# Substitutions in a minibinder against a DUF3291 domain-containing protein

The target was a DUF3291 domain-containing protein.

Target sequence: MARYHLAQVNIAKAKGPMDSAVMKGFVDQLDYINQLADNSPGFVWRLQTEEGDATDISVFDDELIIINMSVWQTYEDLKQYVYSGEHLSVLKQKKDWFDKLPGSHLALWWIPSDTIPTVEEGKQALESLDTQGPTEKSFTFARPYPAPELKSA

Starting binder sequence: GRERRRRARIREVRELLRELRELYRDLREDYRELYRENGNTEGSRNDREEVRFYRMVIRELEEELRELLAQ

Every structure described here, and every gain, loss or tie, was estimated by computation rather than measured.

## 1. Gly43Ser

The first substitution put serine in place of Gly43, which lay in the binder's second helix and grazed target Pro102. The prediction placed the variant about level with the starting design, which remained the template, the best design so far. Ser43 only brushed target Gly103, apparently adding little.

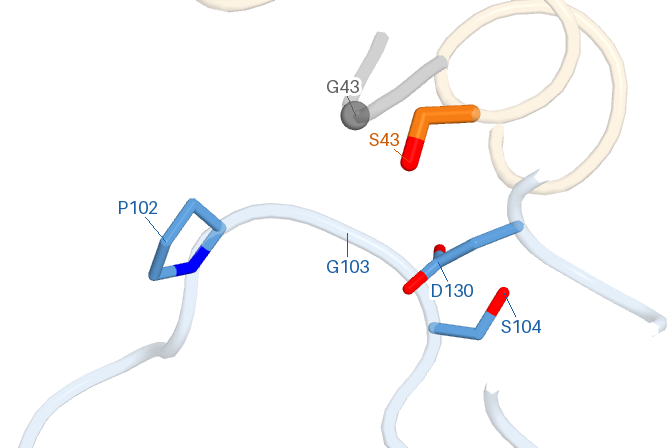
Gly43Ser near target Pro102 and Gly103, with the old side chain in gray, the new one in orange and target residues in blue. The close-ups each come from a single predicted structure, whose polar contacts are dashed; the discussion ignores those that don't recur across predictions.

## 2. Tyr54Leu and Glu60Tyr

In helix 2, binder Tyr54 rested against target Tyr83, and binder Glu60 formed a salt bridge with target Lys79. Once both were replaced, the predicted interaction was weakened, and the template was kept. The variant could not be positioned reliably, so its contacts offered no explanation, and neither substitution could be singled out.

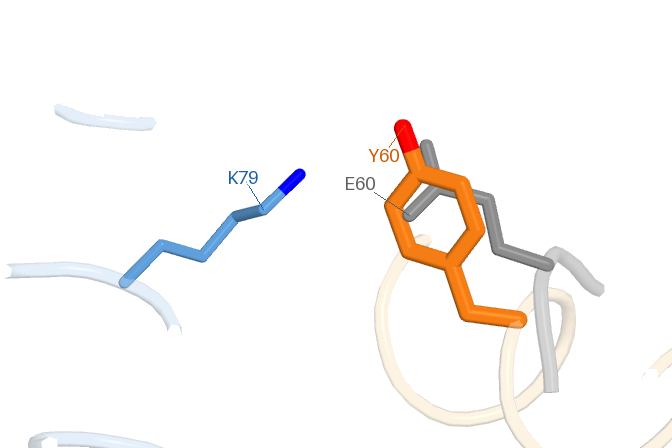
Glu60Tyr beside target Lys79.

## 3. Glu49Asp and Phe53Trp

Midway along helix 2, Glu49 lightly touched target Ala142 and Arg143, while Phe53 nestled against target Lys79, Tyr83, Phe141 and Ala142. With both substitutions applied, computed binding was roughly maintained, and neither was adopted. Asp49 formed a salt bridge with target Arg143, and Trp53 kept the packing while hydrogen-bonding to target Tyr83. The added bonds brought no evident net benefit.

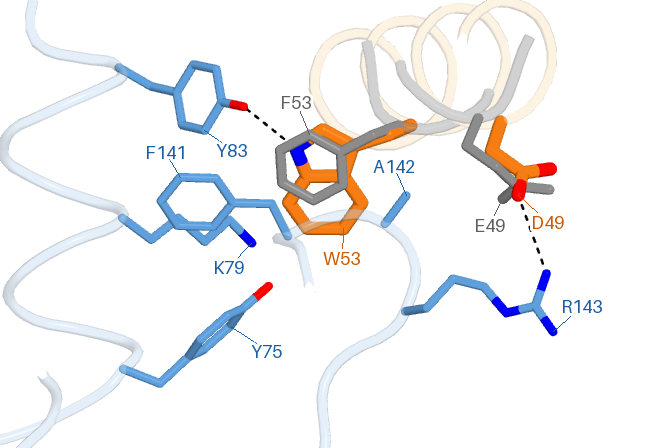
Phe53Trp and Glu49Asp among target Lys79, Tyr83, Phe141, Ala142 and Arg143.

## 4. Glu42Pro

Glu42, early in helix 2, lay against target Asp130, bringing like charges together. Proline here was predicted to help binding, and the variant became the template. Pro42 still touched Asp130. Binder Asn46 gained hydrogen bonds to target His105 and binder Asp30 a salt bridge to target Lys95, although some packing on target Tyr83 disappeared. Relief of repulsion probably contributed, and proline's rigid ring may also have suited the start of a helix.

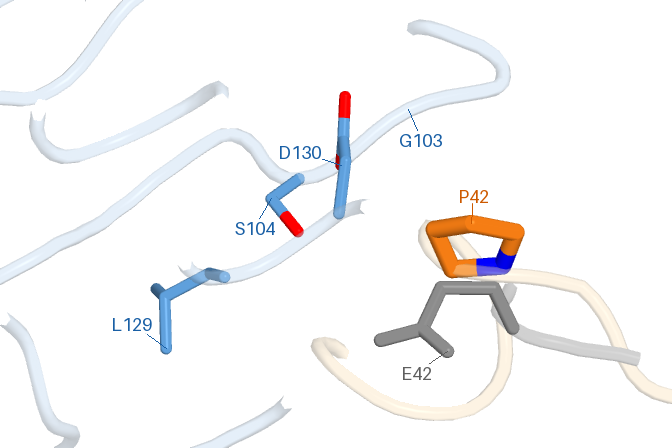
Glu42Pro near target Gly103, Ser104, Leu129 and Asp130.

## 5. Glu60Val

This step replaced only Glu60, the helix 2 partner of target Lys79. The calculation put the variant far below the template, and it was discarded. Val60 found no stable contact, and more distant interactions vanished too, including that of binder Phe53 with target Ala142. The likely cause was that short, uncharged valine could not pair with the lysine.

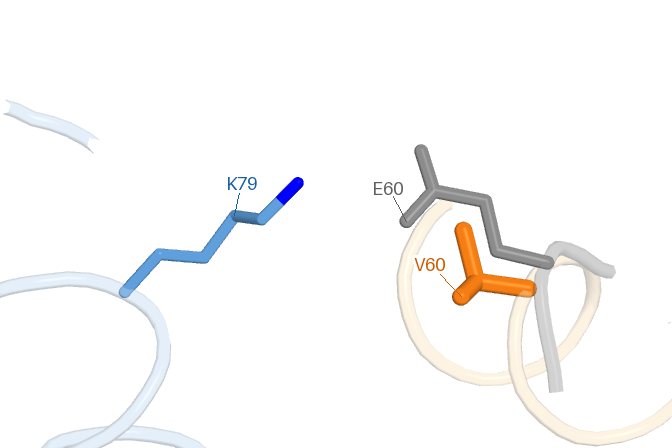
Glu60Val beside target Lys79.

## 6. Pro42Arg and Asn46Gln

Binder Pro42 touched target Asp130, while Asn46, a turn along the helix, leaned on target Ser104 and hydrogen-bonded to target His105 and Leu106. Once both substitutions were made, the modelled interaction was undermined, so the template stood. Arg42 bonded to the backbone of Asp130 and touched target Thr131, but Gln46 bonded only to Ser104. Losing either the proline or the asparagine's bonds could have been responsible.

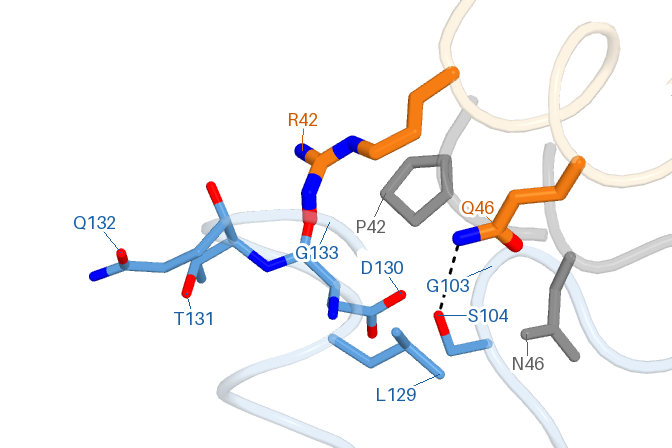
Asn46Gln and Pro42Arg near target Ser104, Asp130 and Thr131.

## 7. Val57Phe

Val57 in helix 2 sat against target Tyr83. With phenylalanine there, binding was expected to stay about the same, and valine was retained. The ring reached target Lys79 as well, and binder Phe53 and Tyr54 regained contact with Tyr83, but binder Asn46 lost its bond to the backbone of target His105. These changes may have cancelled out.

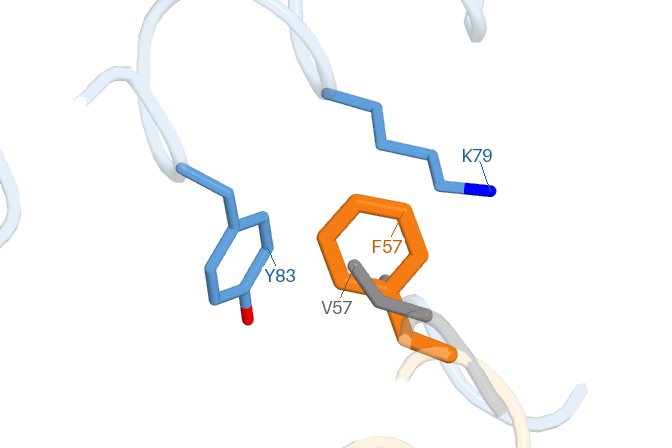
Val57Phe beside target Lys79 and Tyr83.

## 8. Glu19Ser

In helix 1, Glu19 formed a salt bridge with target Lys92. Serine made little difference to predicted binding and was not carried forward. Ser19 hydrogen-bonded to the same lysine, suggesting that a charge was unnecessary here.

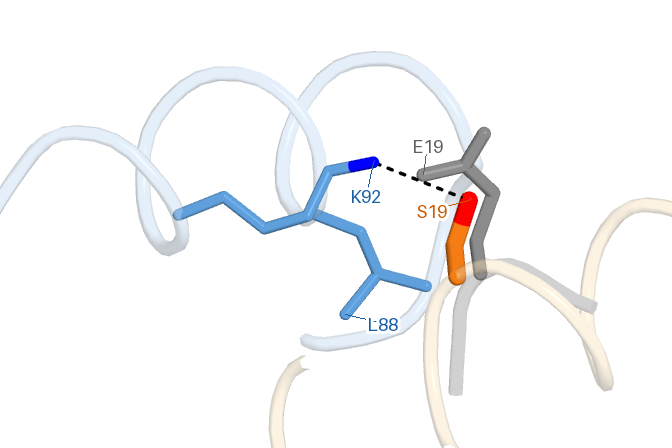
Glu19Ser near target Leu88 and Lys92.

## 9. Asn46Gln

Binder Asn46, with its contacts to target Ser104, His105 and Leu106, was now lengthened on its own. The prediction ranked this about even with the template, which stayed in place. Gln46 preserved the hydrogen bonds to His105 and Leu106. The setback in step 6 therefore probably came from Pro42Arg, alone or in combination with the glutamine.

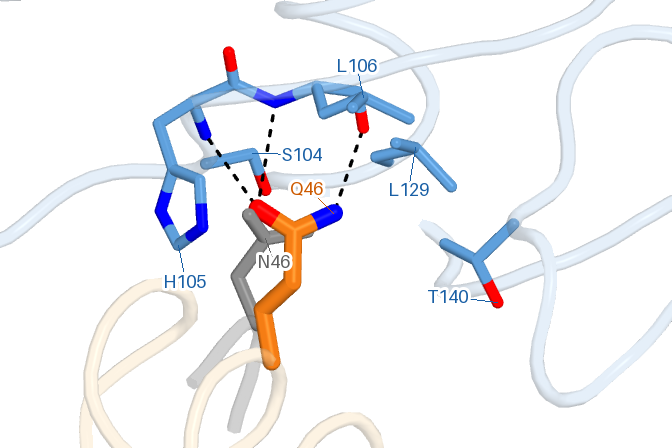
Asn46Gln near target Ser104, His105 and Leu106.

## 10. Asn46Ser and Arg52Ile

Binder Asn46, bonded to target His105 and Leu106, was changed together with Arg52, a helix 2 residue that skimmed target Ala142. Once the pair was introduced, the computed interaction was strengthened, giving a new template. Ser46 kept the bonds to His105 but not to Leu106, and Ile52 settled against Ala142. A compact hydroxyl group may have fitted the target loop better, and isoleucine plausibly suited alanine's methyl group, but this step could not separate the two.

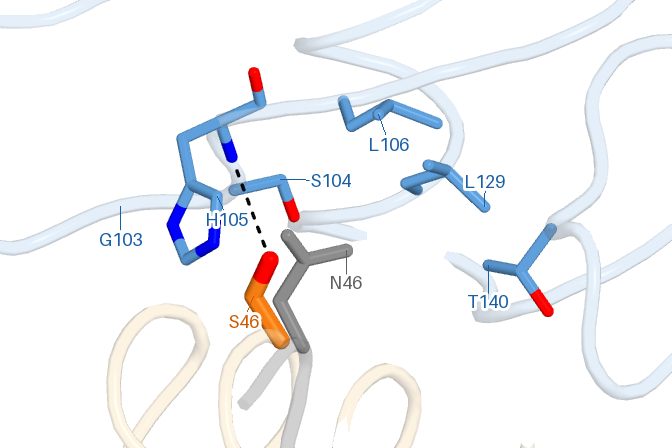
Asn46Ser near target Ser104, His105 and Leu106.

## 11. Glu19Gln

Binder Glu19, still paired with target Lys92, was exchanged for its neutral amide. With this applied, predicted binding held roughly steady, and the template was unchanged. Gln19 made only glancing contact with target Gly85, Leu88 and Ser89, so the salt bridge again appeared dispensable.

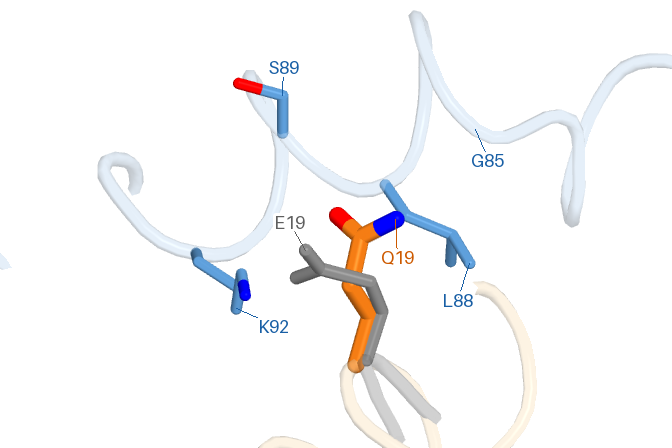
Glu19Gln near target Gly85, Leu88, Ser89 and Lys92.

## 12. Gly43Leu

In the current template, the backbone of binder Gly43 hydrogen-bonded to that of target Pro102. Leucine was predicted to hurt binding and was dropped. Leu43 lost that bond and merely brushed target Lys100, Leu101 and Gly103, while binder Ser46 lost part of its contact with target His105. The bulky side chain probably held the helix away from the loop.

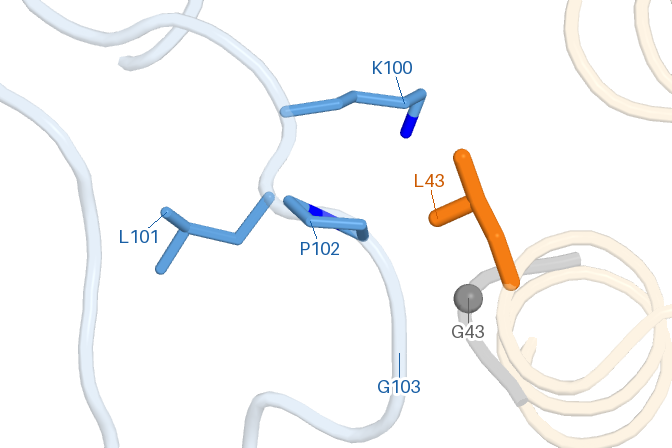
Gly43Leu beside target Lys100, Leu101, Pro102 and Gly103.

## 13. Glu50Asp

Glu50 in helix 2 made only faint contact with target Lys94 and His105. The calculation placed the aspartate variant above the template, which it replaced. Asp50 hydrogen-bonded to His105, and binder Arg45 gained a bond to the backbone of target Asp130. Because the charge was unchanged, the benefit probably came from a shorter, less flexible side chain positioning its carboxylate better.

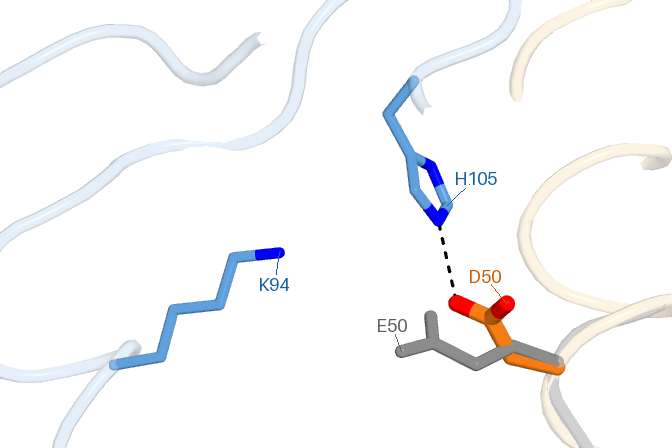
Glu50Asp near target Lys94 and His105.

## 14. Gly43Ser

Serine was tried again at binder Gly43, this time with the backbone bond to target Pro102 present. After the substitution, the modelled interaction was essentially preserved, and glycine stayed. Ser43 kept that bond, rested on Pro102 and bonded to the backbone of target Leu101. Unlike leucine, serine seemed small enough to fit.

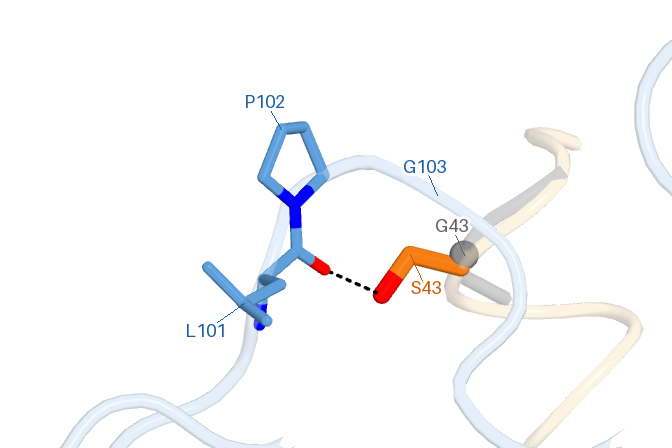
Gly43Ser beside target Leu101, Pro102 and Gly103.

## 15. Glu49Thr

By now, binder Glu49 hydrogen-bonded to target Thr140 and formed a salt bridge with target Arg143. With threonine in its place, expected binding was reduced, so glutamate remained. Thr49 touched target Thr140 and Ala142 but made neither polar interaction. Negative charge likely mattered here, consistent with the tolerated aspartate in step 3.

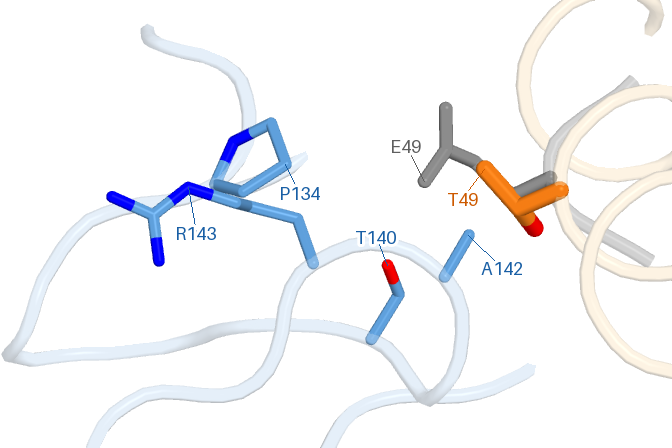
Glu49Thr near target Thr140, Ala142 and Arg143.

## 16. Asp30Thr

Asp30 in helix 1 paired with target Lys95 and lay against target Lys100. Threonine hardly changed predicted binding and was not adopted. Thr30 lost the salt bridge and scarcely reached Lys100. That ion pair may have contributed little, as is common where water competes for charged groups.

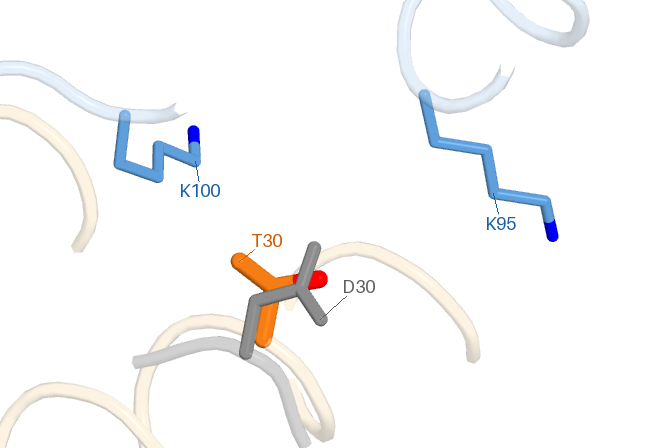
Asp30Thr near target Lys95 and Lys100.

## 17. Ser46Asn

Binder Ser46, which touched target Ser104 and bonded to target His105, was returned to asparagine. The prediction put this below the template, so serine was kept. Asn46 restored the bond to target Leu106, but binder Pro42 lost contact with target Gly103 and binder Arg45 its bond to target Asp130. The larger residue may have displaced its neighbors. This step isolated a benefit of serine in this template, leaving the contribution of Ile52 unresolved.

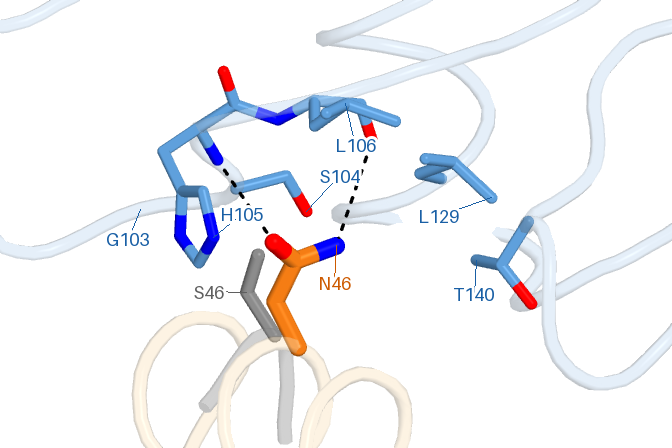
Ser46Asn near target Gly103, Ser104, His105 and Leu106.

## What the predictions favored

The best design came from step 13 and carried Glu42Pro, Asn46Ser, Glu50Asp and Arg52Ile. Its predicted binding ranked far above that of the start, and its interface was modelled with confidence.

Final binder sequence: GRERRRRARIREVRELLRELRELYRDLREDYRELYRENGNTPGSRSDREDVIFYRMVIRELEEELRELLAQ

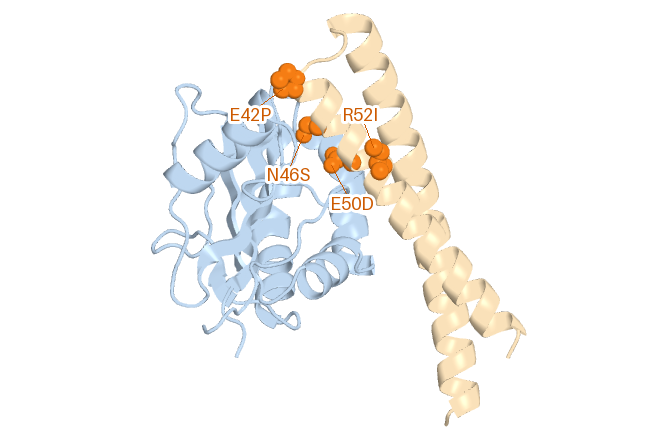
The final complex, with the target in pale blue, the binder in pale orange and side chains that differ from the start as orange spheres.

The predictions favored an interface carried mainly by binder helix 2. Facing the target loop from Pro102 to His105, they preferred compact residues: proline at binder position 42, glycine or serine at 43, serine at 46 and aspartate at 50. They also favored acidic side chains at 49 and 60, opposite target Arg143 and Lys79. Nonpolar binder residues Ile52, Phe53 and Val57 covered target Ala142, Phe141 and Tyr83, and larger aromatics at 53 or 57 showed no advantage. On helix 1, the salt bridges from positions 19 and 30 could each be spared.

The choices to avoid were glutamate, and probably arginine, at 42, bulk at 43, and loss of the negative charge at 49 or, above all, at 60.